# Side-chain swaps in a minibinder against a Bacillaceae cytosolic protein

The target is a cytosolic protein from Bacillaceae, or possibly one domain of it.

Target sequence: MEQFSNEKPVSGLNDLAQLELAVEASQKMTGSSTMSMDPESLSQAQKSIEDARSHLEQVKLTGVDQVFLENQKKLLDQCQHQLNEAKK

Starting minibinder: MSKKKKLTPSEIIKLAKALIDEVAPLKKAGKSKEELEKVIKDKFEYIKRNSEVPNKPFFVYLFDFALRLVRR

In silico complex, binder last:
Amino acid sequence: MEQFSNEKPVSGLNDLAQLELAVEASQKMTGSSTMSMDPESLSQAQKSIEDARSHLEQVKLTGVDQVFLENQKKLLDQCQHQLNEAKK
Amino acid sequence: MSKKKKLTPSEIIKLAKALIDEVAPLKKAGKSKEELEKVIKDKFEYIKRNSEVPNKPFFVYLFDFALRLVRR
Repeated sequence: MEQFSNEKPVSGLNDLAQLELAVEASQKMTGSSTMSMDPESLSQAQKSIEDARSHLEQVKLTGVDQVFLENQKKLLDQCQHQLNEAKK
Repeated sequence: MSKKKKLTPSEIIKLAKALIDEVAPLKKAGKSKEELEKVIKDKFEYIKRNSEVPNKPFFVYLFDFALRLVRR
């Protein structure tokens, strides 16, 4: 199968998979860090959320279905909220 | 080489991302699910043999994600 340079307008399987992986990692790290309350774990969970948001922005540029994107954004917002509550 | 690197959560995520980057073109090229699973399992075993993984459940979880992806 030849690869052509016209893949830019459509999100590839890899871009969606990278976003999903990053979101799932953020959920796992957020849950773990808020149970332990270890400052280093909380910091790494925050960084994982930031990484997942960058993947979200990348996928948005490809015109992926809005329902999927909204769901991923909601999951990250929930992770962020949980971290914010733990830091009080 | 006998030196084992202790993997942080960020490094585990990076390795899982690199694995997906490796597998995606193979899937596009028409490799079977069994072939893709073997690539993932071989990489998983290689990392286990050559690294210390303090958060083993997290490592397993992210590599299981890759397996679920290719099985769809």

Every structure and binding effect described here is predicted by computation, not measured.

## I20→K + A24→G + F58→W + F65→V

In the binder's first helix, I20 lies against target Q18 and L21, and A24 against target N14. In its third helix, F58 covers target A25, K28 and M29, while F65 covers target E20, L21 and E24.

This variant is predicted to be a severely compromised binder, so the starting design remains the parent. No reliable placement emerges. A charge beside target L21 and a smaller side chain at binder position 65 could both spoil the nonpolar fit.

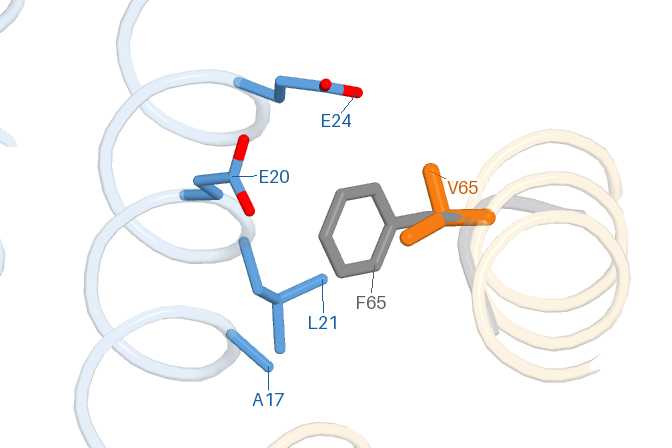
F65→V overlaid on the parent's pose near target E20, L21 and E24, with the old side chain gray, the new one orange and target residues blue. Only one of the repeated predictions is pictured each time, with dashes for its possible hydrogen bonds; the text follows the consensus of the predictions, so the two can differ.

## P9→V + V60→S + R72→Q

Binder P9 touches target M29, V60 has no lasting target contact, and the terminal R72 forms a salt bridge with target E20.

The variant is expected to bind far less avidly than the parent. Its position is uncertain, but glutamine cannot keep the salt bridge, and serine may destabilize the third helix.

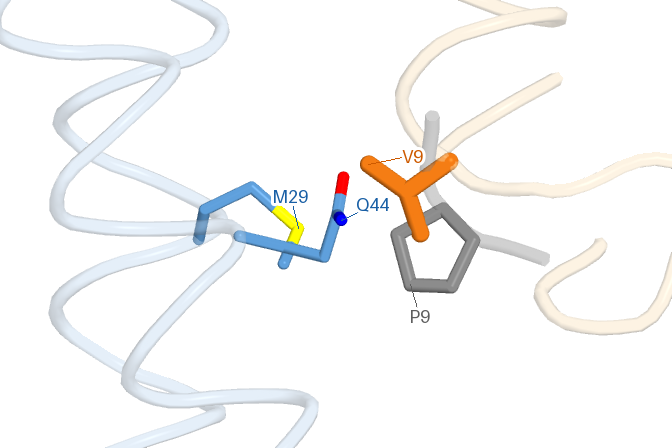
P9→V beside target M29 and Q44.

## K28→R + L62→E + F65→M + R68→L

Binder K28 has no steady partner. In the third helix, L62 rests on target L21 and A25, F65 sits alongside it, and R68 pairs with target E24.

With these swaps in place, predicted binding falls sharply, and no dependable complex forms. Burying glutamate against a nonpolar patch is probably costly, as is removing the charge opposite target E24.

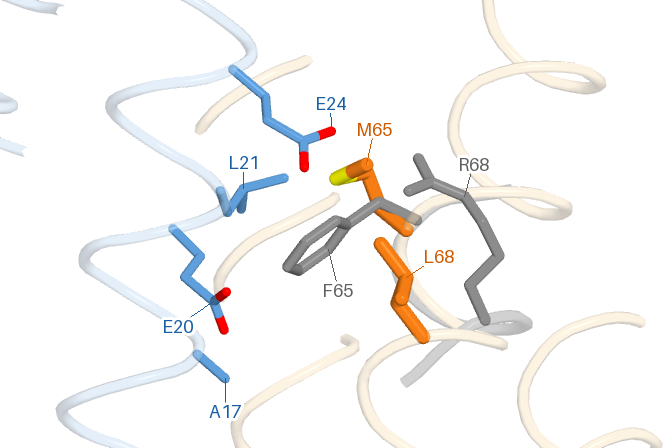
F65→M and R68→L overlaid on the parent's pose near target E20, L21 and E24.

## P9→V + I20→V + D21→N + P57→A

Binder P9 meets target M29, I20 meets target Q18 and L21, and D21 hydrogen-bonds to target N14 and Q18. Binder P57 has no regular contact.

This combination favors binding in the prediction and becomes the parent. V9 adds target Q44, V20 settles on target A17 and Q18, and N21 keeps the hydrogen bonds. Binder K28 now reaches target L13. A neutral amide may suit this acidic target, and replacing prolines may steady the helices, but no swap can be credited alone. P9→V also appeared with V60→S + R72→Q, which points to those partners as the earlier problem.

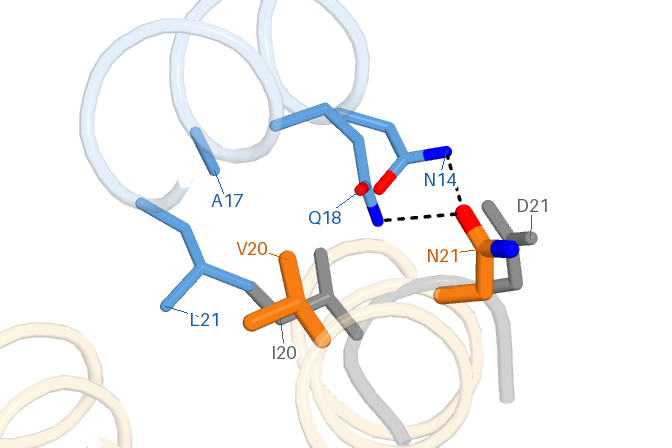
I20→V and D21→N beside target N14, A17, Q18 and L21.

## A16→I + K17→F + F58→M + Y61→A

Binder A16 touches target L21. K17 lies along target Q18, L21 and H55, hydrogen-bonding to Q18 and H55 and forming a salt bridge with target D51. F58 covers target A25, K28 and M29, and Y61 contacts target K28 and hydrogen-bonds to target E24.

The variant is modelled as a much poorer binder, and the parent stays. The binder shifts: I16 and M58 keep their partners, but F17 retains only target Q18 and A61 only target K28. The lost polar bonds probably helped fix the helices in place.

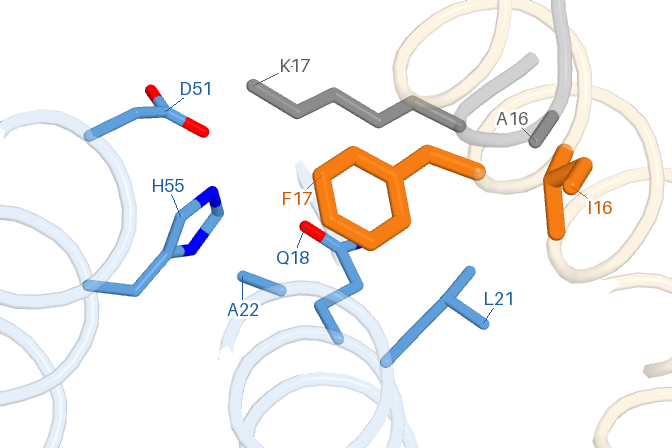
K17→F and A16→I near target Q18, L21, D51 and H55.

## E52→K + K56→P + L62→I

Binder E52, in a loop, and K56, in the third helix, do not engage the target. L62 rests on target L21 and A25.

This variant is expected to bind far less avidly than the parent. I62 keeps both partners, yet binder V20 and K28 lose theirs. Proline or the branched isoleucine may distort the helix, though the contacts leave the cause open.

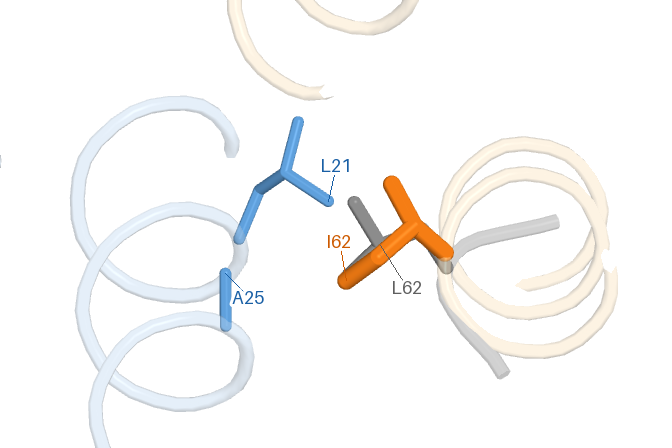
L62→I beside target L21 and A25.

## S2→P + V23→I + Y61→A + L62→I

Binder S2 and V23 have no steady partners. Y61 spans target E24 and K28, and L62 spans target L21 and A25.

Predicted binding falls, though less steeply than in the preceding variant. A61 loses target E24, I62 trades target L21 for E24, and binder K28 leaves target L13. The missing tyrosine hydrogen bond and looser cover of target L21 are plausible causes.

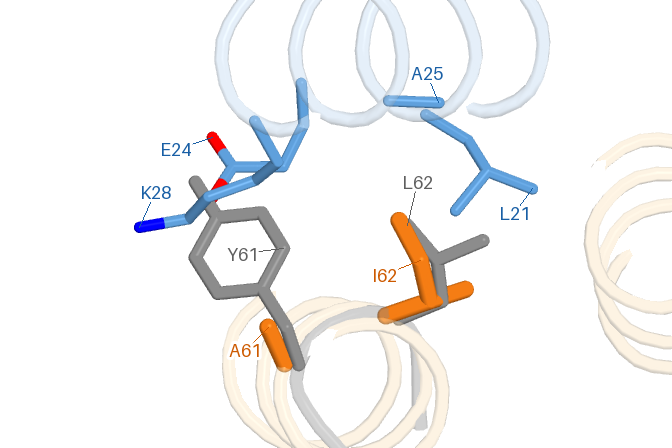
L62→I and Y61→A near target L21, E24, A25 and K28.

## N21→D + F65→H + R68→K

Binder N21 bonds to target N14 and Q18, F65 covers target E20, L21 and E24, and R68 pairs with target E24.

These swaps strongly disfavor predicted binding, leaving no trustworthy pose. The starting design docked with aspartate at position 21, so suspicion falls more on histidine, which is more polar than phenylalanine, and lysine, which has less reach than arginine.

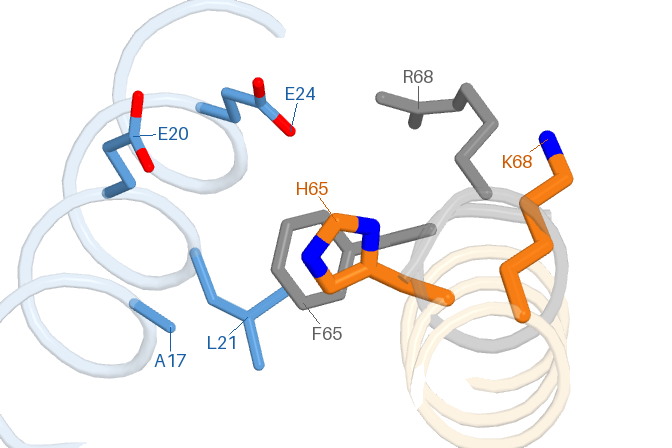
F65→H and R68→K near target E20, L21 and E24.

## S10→L + I13→V + F65→I + R72→Q

Binder S10 grazes target Q44, and I13 touches target A25. F65 lies over target L21 and its acidic neighbors, and R72 pairs with target E20.

The model treats this variant as a badly compromised binder and cannot place it reliably. Shrinking nonpolar side chains on both contacting helices may leave gaps, compounded by the lost salt bridge.

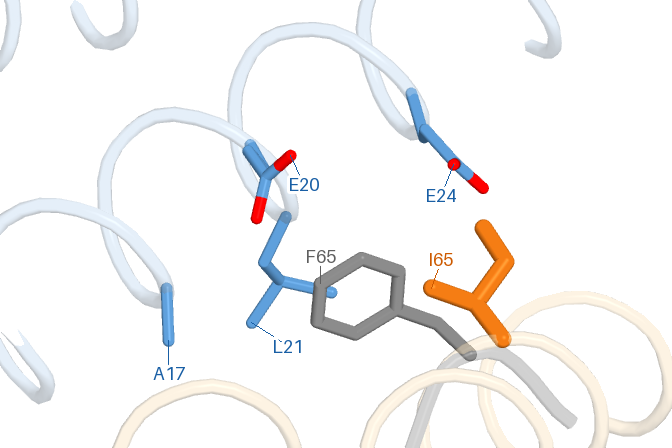
F65→I overlaid on the parent's pose near target E20, L21 and E24.

## S2→P + A24→V + K28→R

Binder S2 makes no lasting contact. Toward the end of the first helix, A24 touches target N14 and K28 touches target L13.

The variant is predicted to bind more avidly than the parent, and replaces it. V24 reaches target L13 as well as N14, R28 stays on target L13, and P2 remains off the interface. Fuller nonpolar cover of that leucine is a reasonable explanation, although valine is not tested alone.

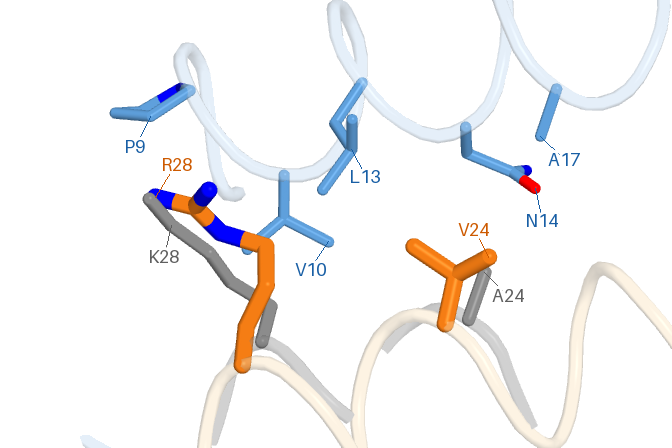
A24→V and K28→R near target L13 and N14.

## V24→S + K56→P + L62→I

Binder V24 covers target L13 and N14, K56 has no partner, and L62 covers target L21 and A25.

With these swaps, computed binding drops steeply. S24 hydrogen-bonds to target N14, but neither it nor R28 touches target L13. I62 keeps only target A25, while binder L69 picks up target E20. The new contacts apparently cannot offset uncovering the target's leucines, and proline may again contribute.

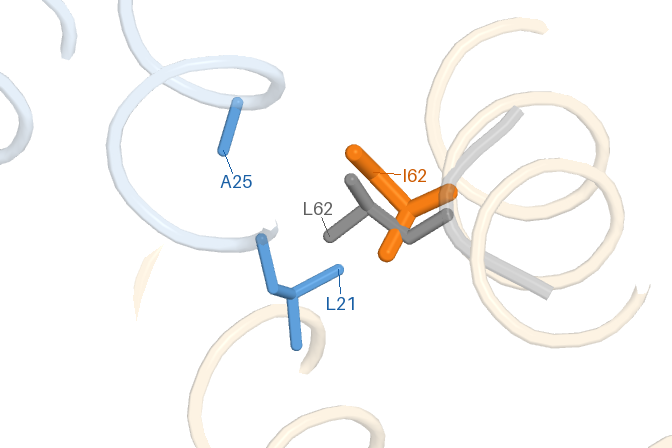
L62→I next to target L21 and A25.

## K17→Y + P25→R + F65→W + R68→L

Binder K17 links target Q18, D51 and H55, while P25 has no steady contact. F65 sits over target L21, and R68 pairs with target E24.

This set is predicted to disfavor binding strongly, and no clear pose results. Neither tyrosine nor leucine can form a salt bridge, and tryptophan may be too bulky here.

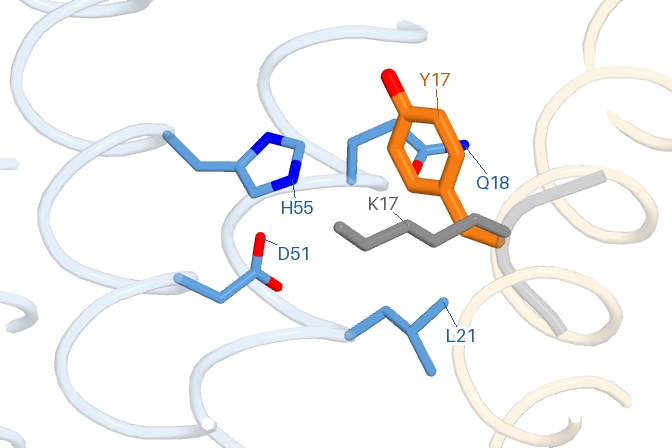
K17→Y overlaid on the parent's pose near target Q18, L21, D51 and H55.

## I13→Q + F58→A + Y61→H

Binder I13 and F58 share target A25, with F58 extending to target K28 and M29. Y61 hydrogen-bonds to target E24.

The variant is modelled as a far weaker binder. Q13 trades its nonpolar contact for a hydrogen bond to target D51, and H61 keeps the bond to target E24. A58 loses contact altogether, and binder V9 leaves target Q44. Polar bonds seem unable to replace the cover around target A25.

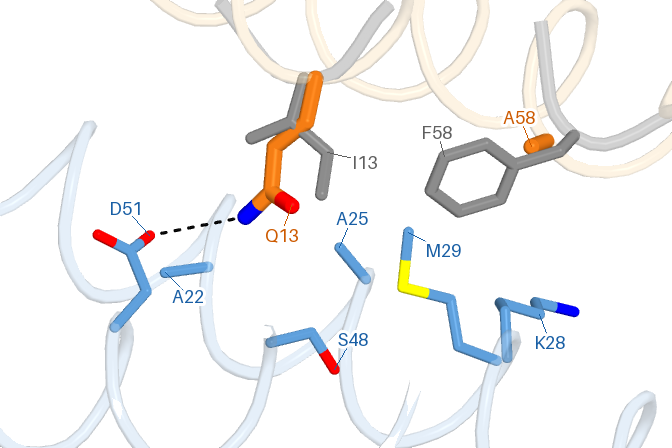
I13→Q and F58→A near target A25, K28, M29 and D51.

## L36→I + Y61→S + F65→I + R72→Q

Binder L36, in the second helix, does not engage the target. Y61, F65 and R72 together line target E20, L21, E24 and K28.

This variant is expected to bind much less avidly than the parent. S61 touches target E24 without a hydrogen bond, I65 loses target E20, and Q72 has no partner. First-helix contacts thin out too, suggesting that the third helix helps seat the whole binder.

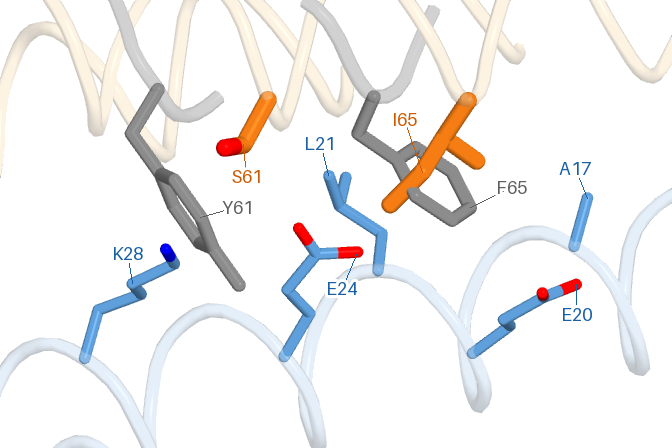
F65→I and Y61→S near target E20, L21, E24 and K28.

## V20→W + P25→Y + R28→F + L62→V

Binder V20 fits against target A17 and Q18, P25 has no partner, R28 touches target L13, and L62 meets target L21 and A25.

Predicted binding falls sharply, with no credible docking. Tryptophan probably overfills the space valine occupied, while valine at position 62 may be too short.

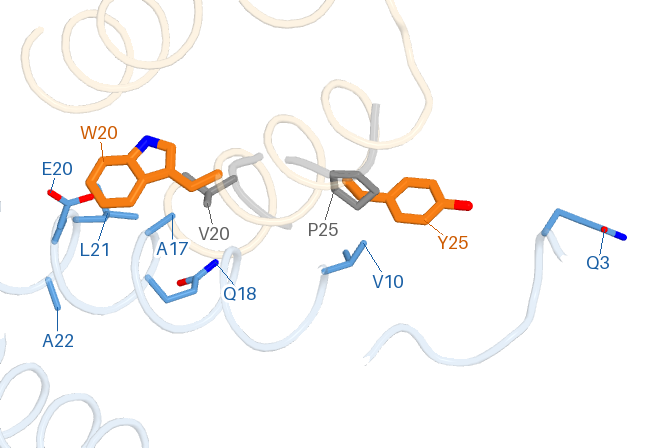
V20→W and P25→Y overlaid on the parent's pose near target A17, Q18 and L21.

## A16→I + F58→N + Y61→H

Binder A16 touches target L21, F58 covers target A25, K28 and M29, and Y61 spans target E24 and K28.

Together these swaps heavily disfavor modelled binding, and the placement is unresolved. I16 and H61 each appeared in earlier docked, though much poorer, variants, so polar asparagine facing a nonpolar patch is a likely contributor.

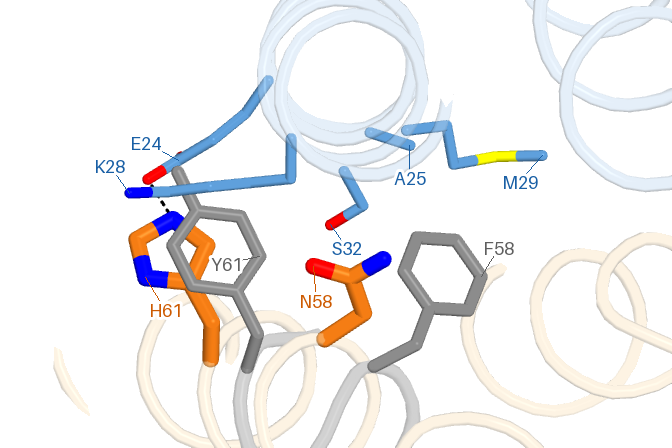
F58→N and Y61→H near target E24, A25, K28 and M29.

## I13→F + N21→Q + F58→S

Binder I13 and F58 flank target A25, and N21 hydrogen-bonds to target N14 and Q18.

The variant is predicted to be a greatly weakened binder with no settled pose. A ring at position 13 apparently does not replace the one removed at 58, and the longer glutamine may misalign the hydrogen bonds.

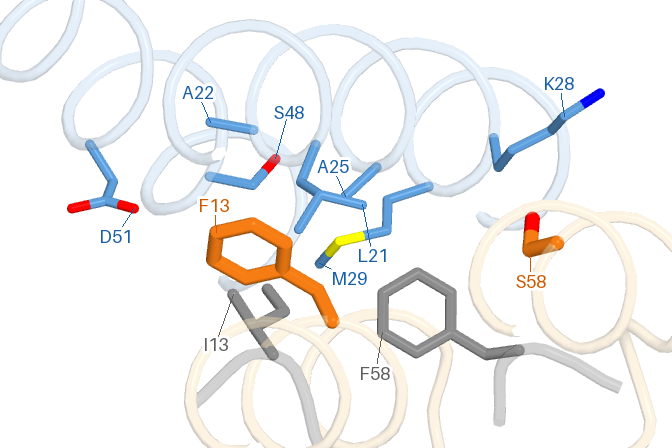
I13→F and F58→S near target A25, K28 and M29.

## What the target wants from a binder

The best design carries S2→P + P9→V + I20→V + D21→N + A24→V + K28→R + P57→A. It is predicted to bind better than the start, with a confidently modelled interface.

Final minibinder: MPKKKKLTVSEIIKLAKALVNEVVPLKRAGKSKEELEKVIKDKFEYIKRNSEVPNKAFFVYLFDFALRLVRR

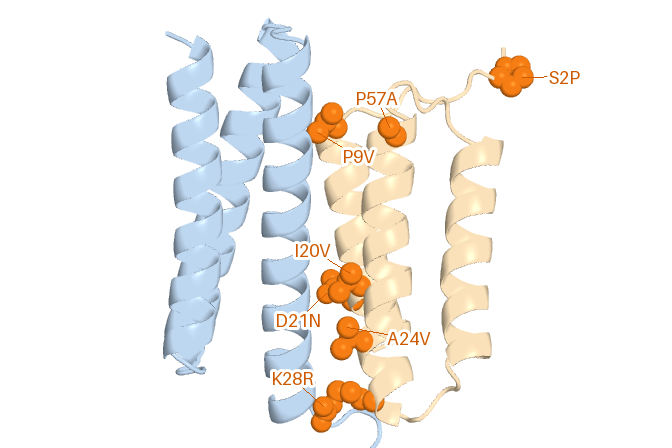
The final complex, with the target pale blue, the binder pale orange and side chains that differ from the start as orange spheres.

Because swaps always came in groups, these preferences are inferences. The predictions favor nonpolar cover along target L13, A17, L21, A25 and M29. The binder's first helix supplies compact side chains through V9, I13, A16, V20 and V24, with R28 also resting on target L13. Its third helix supplies F58, L62, F65 and L69.

Around that strip, the predictions favor matched polar groups: binder K17 for target Q18, D51 and H55, binder N21 for target N14 and Q18, binder Y61 and R68 for target E24, and binder R72 for target E20.

They argue against stripping those positive charges, putting polar residues on the nonpolar strip, crowding binder position 20, or introducing proline at 56. Every variant that altered binder F58, Y61, L62 or F65 fared worse, even with similar replacements, so the predictions favor keeping that face intact and refining the first helix with modest swaps.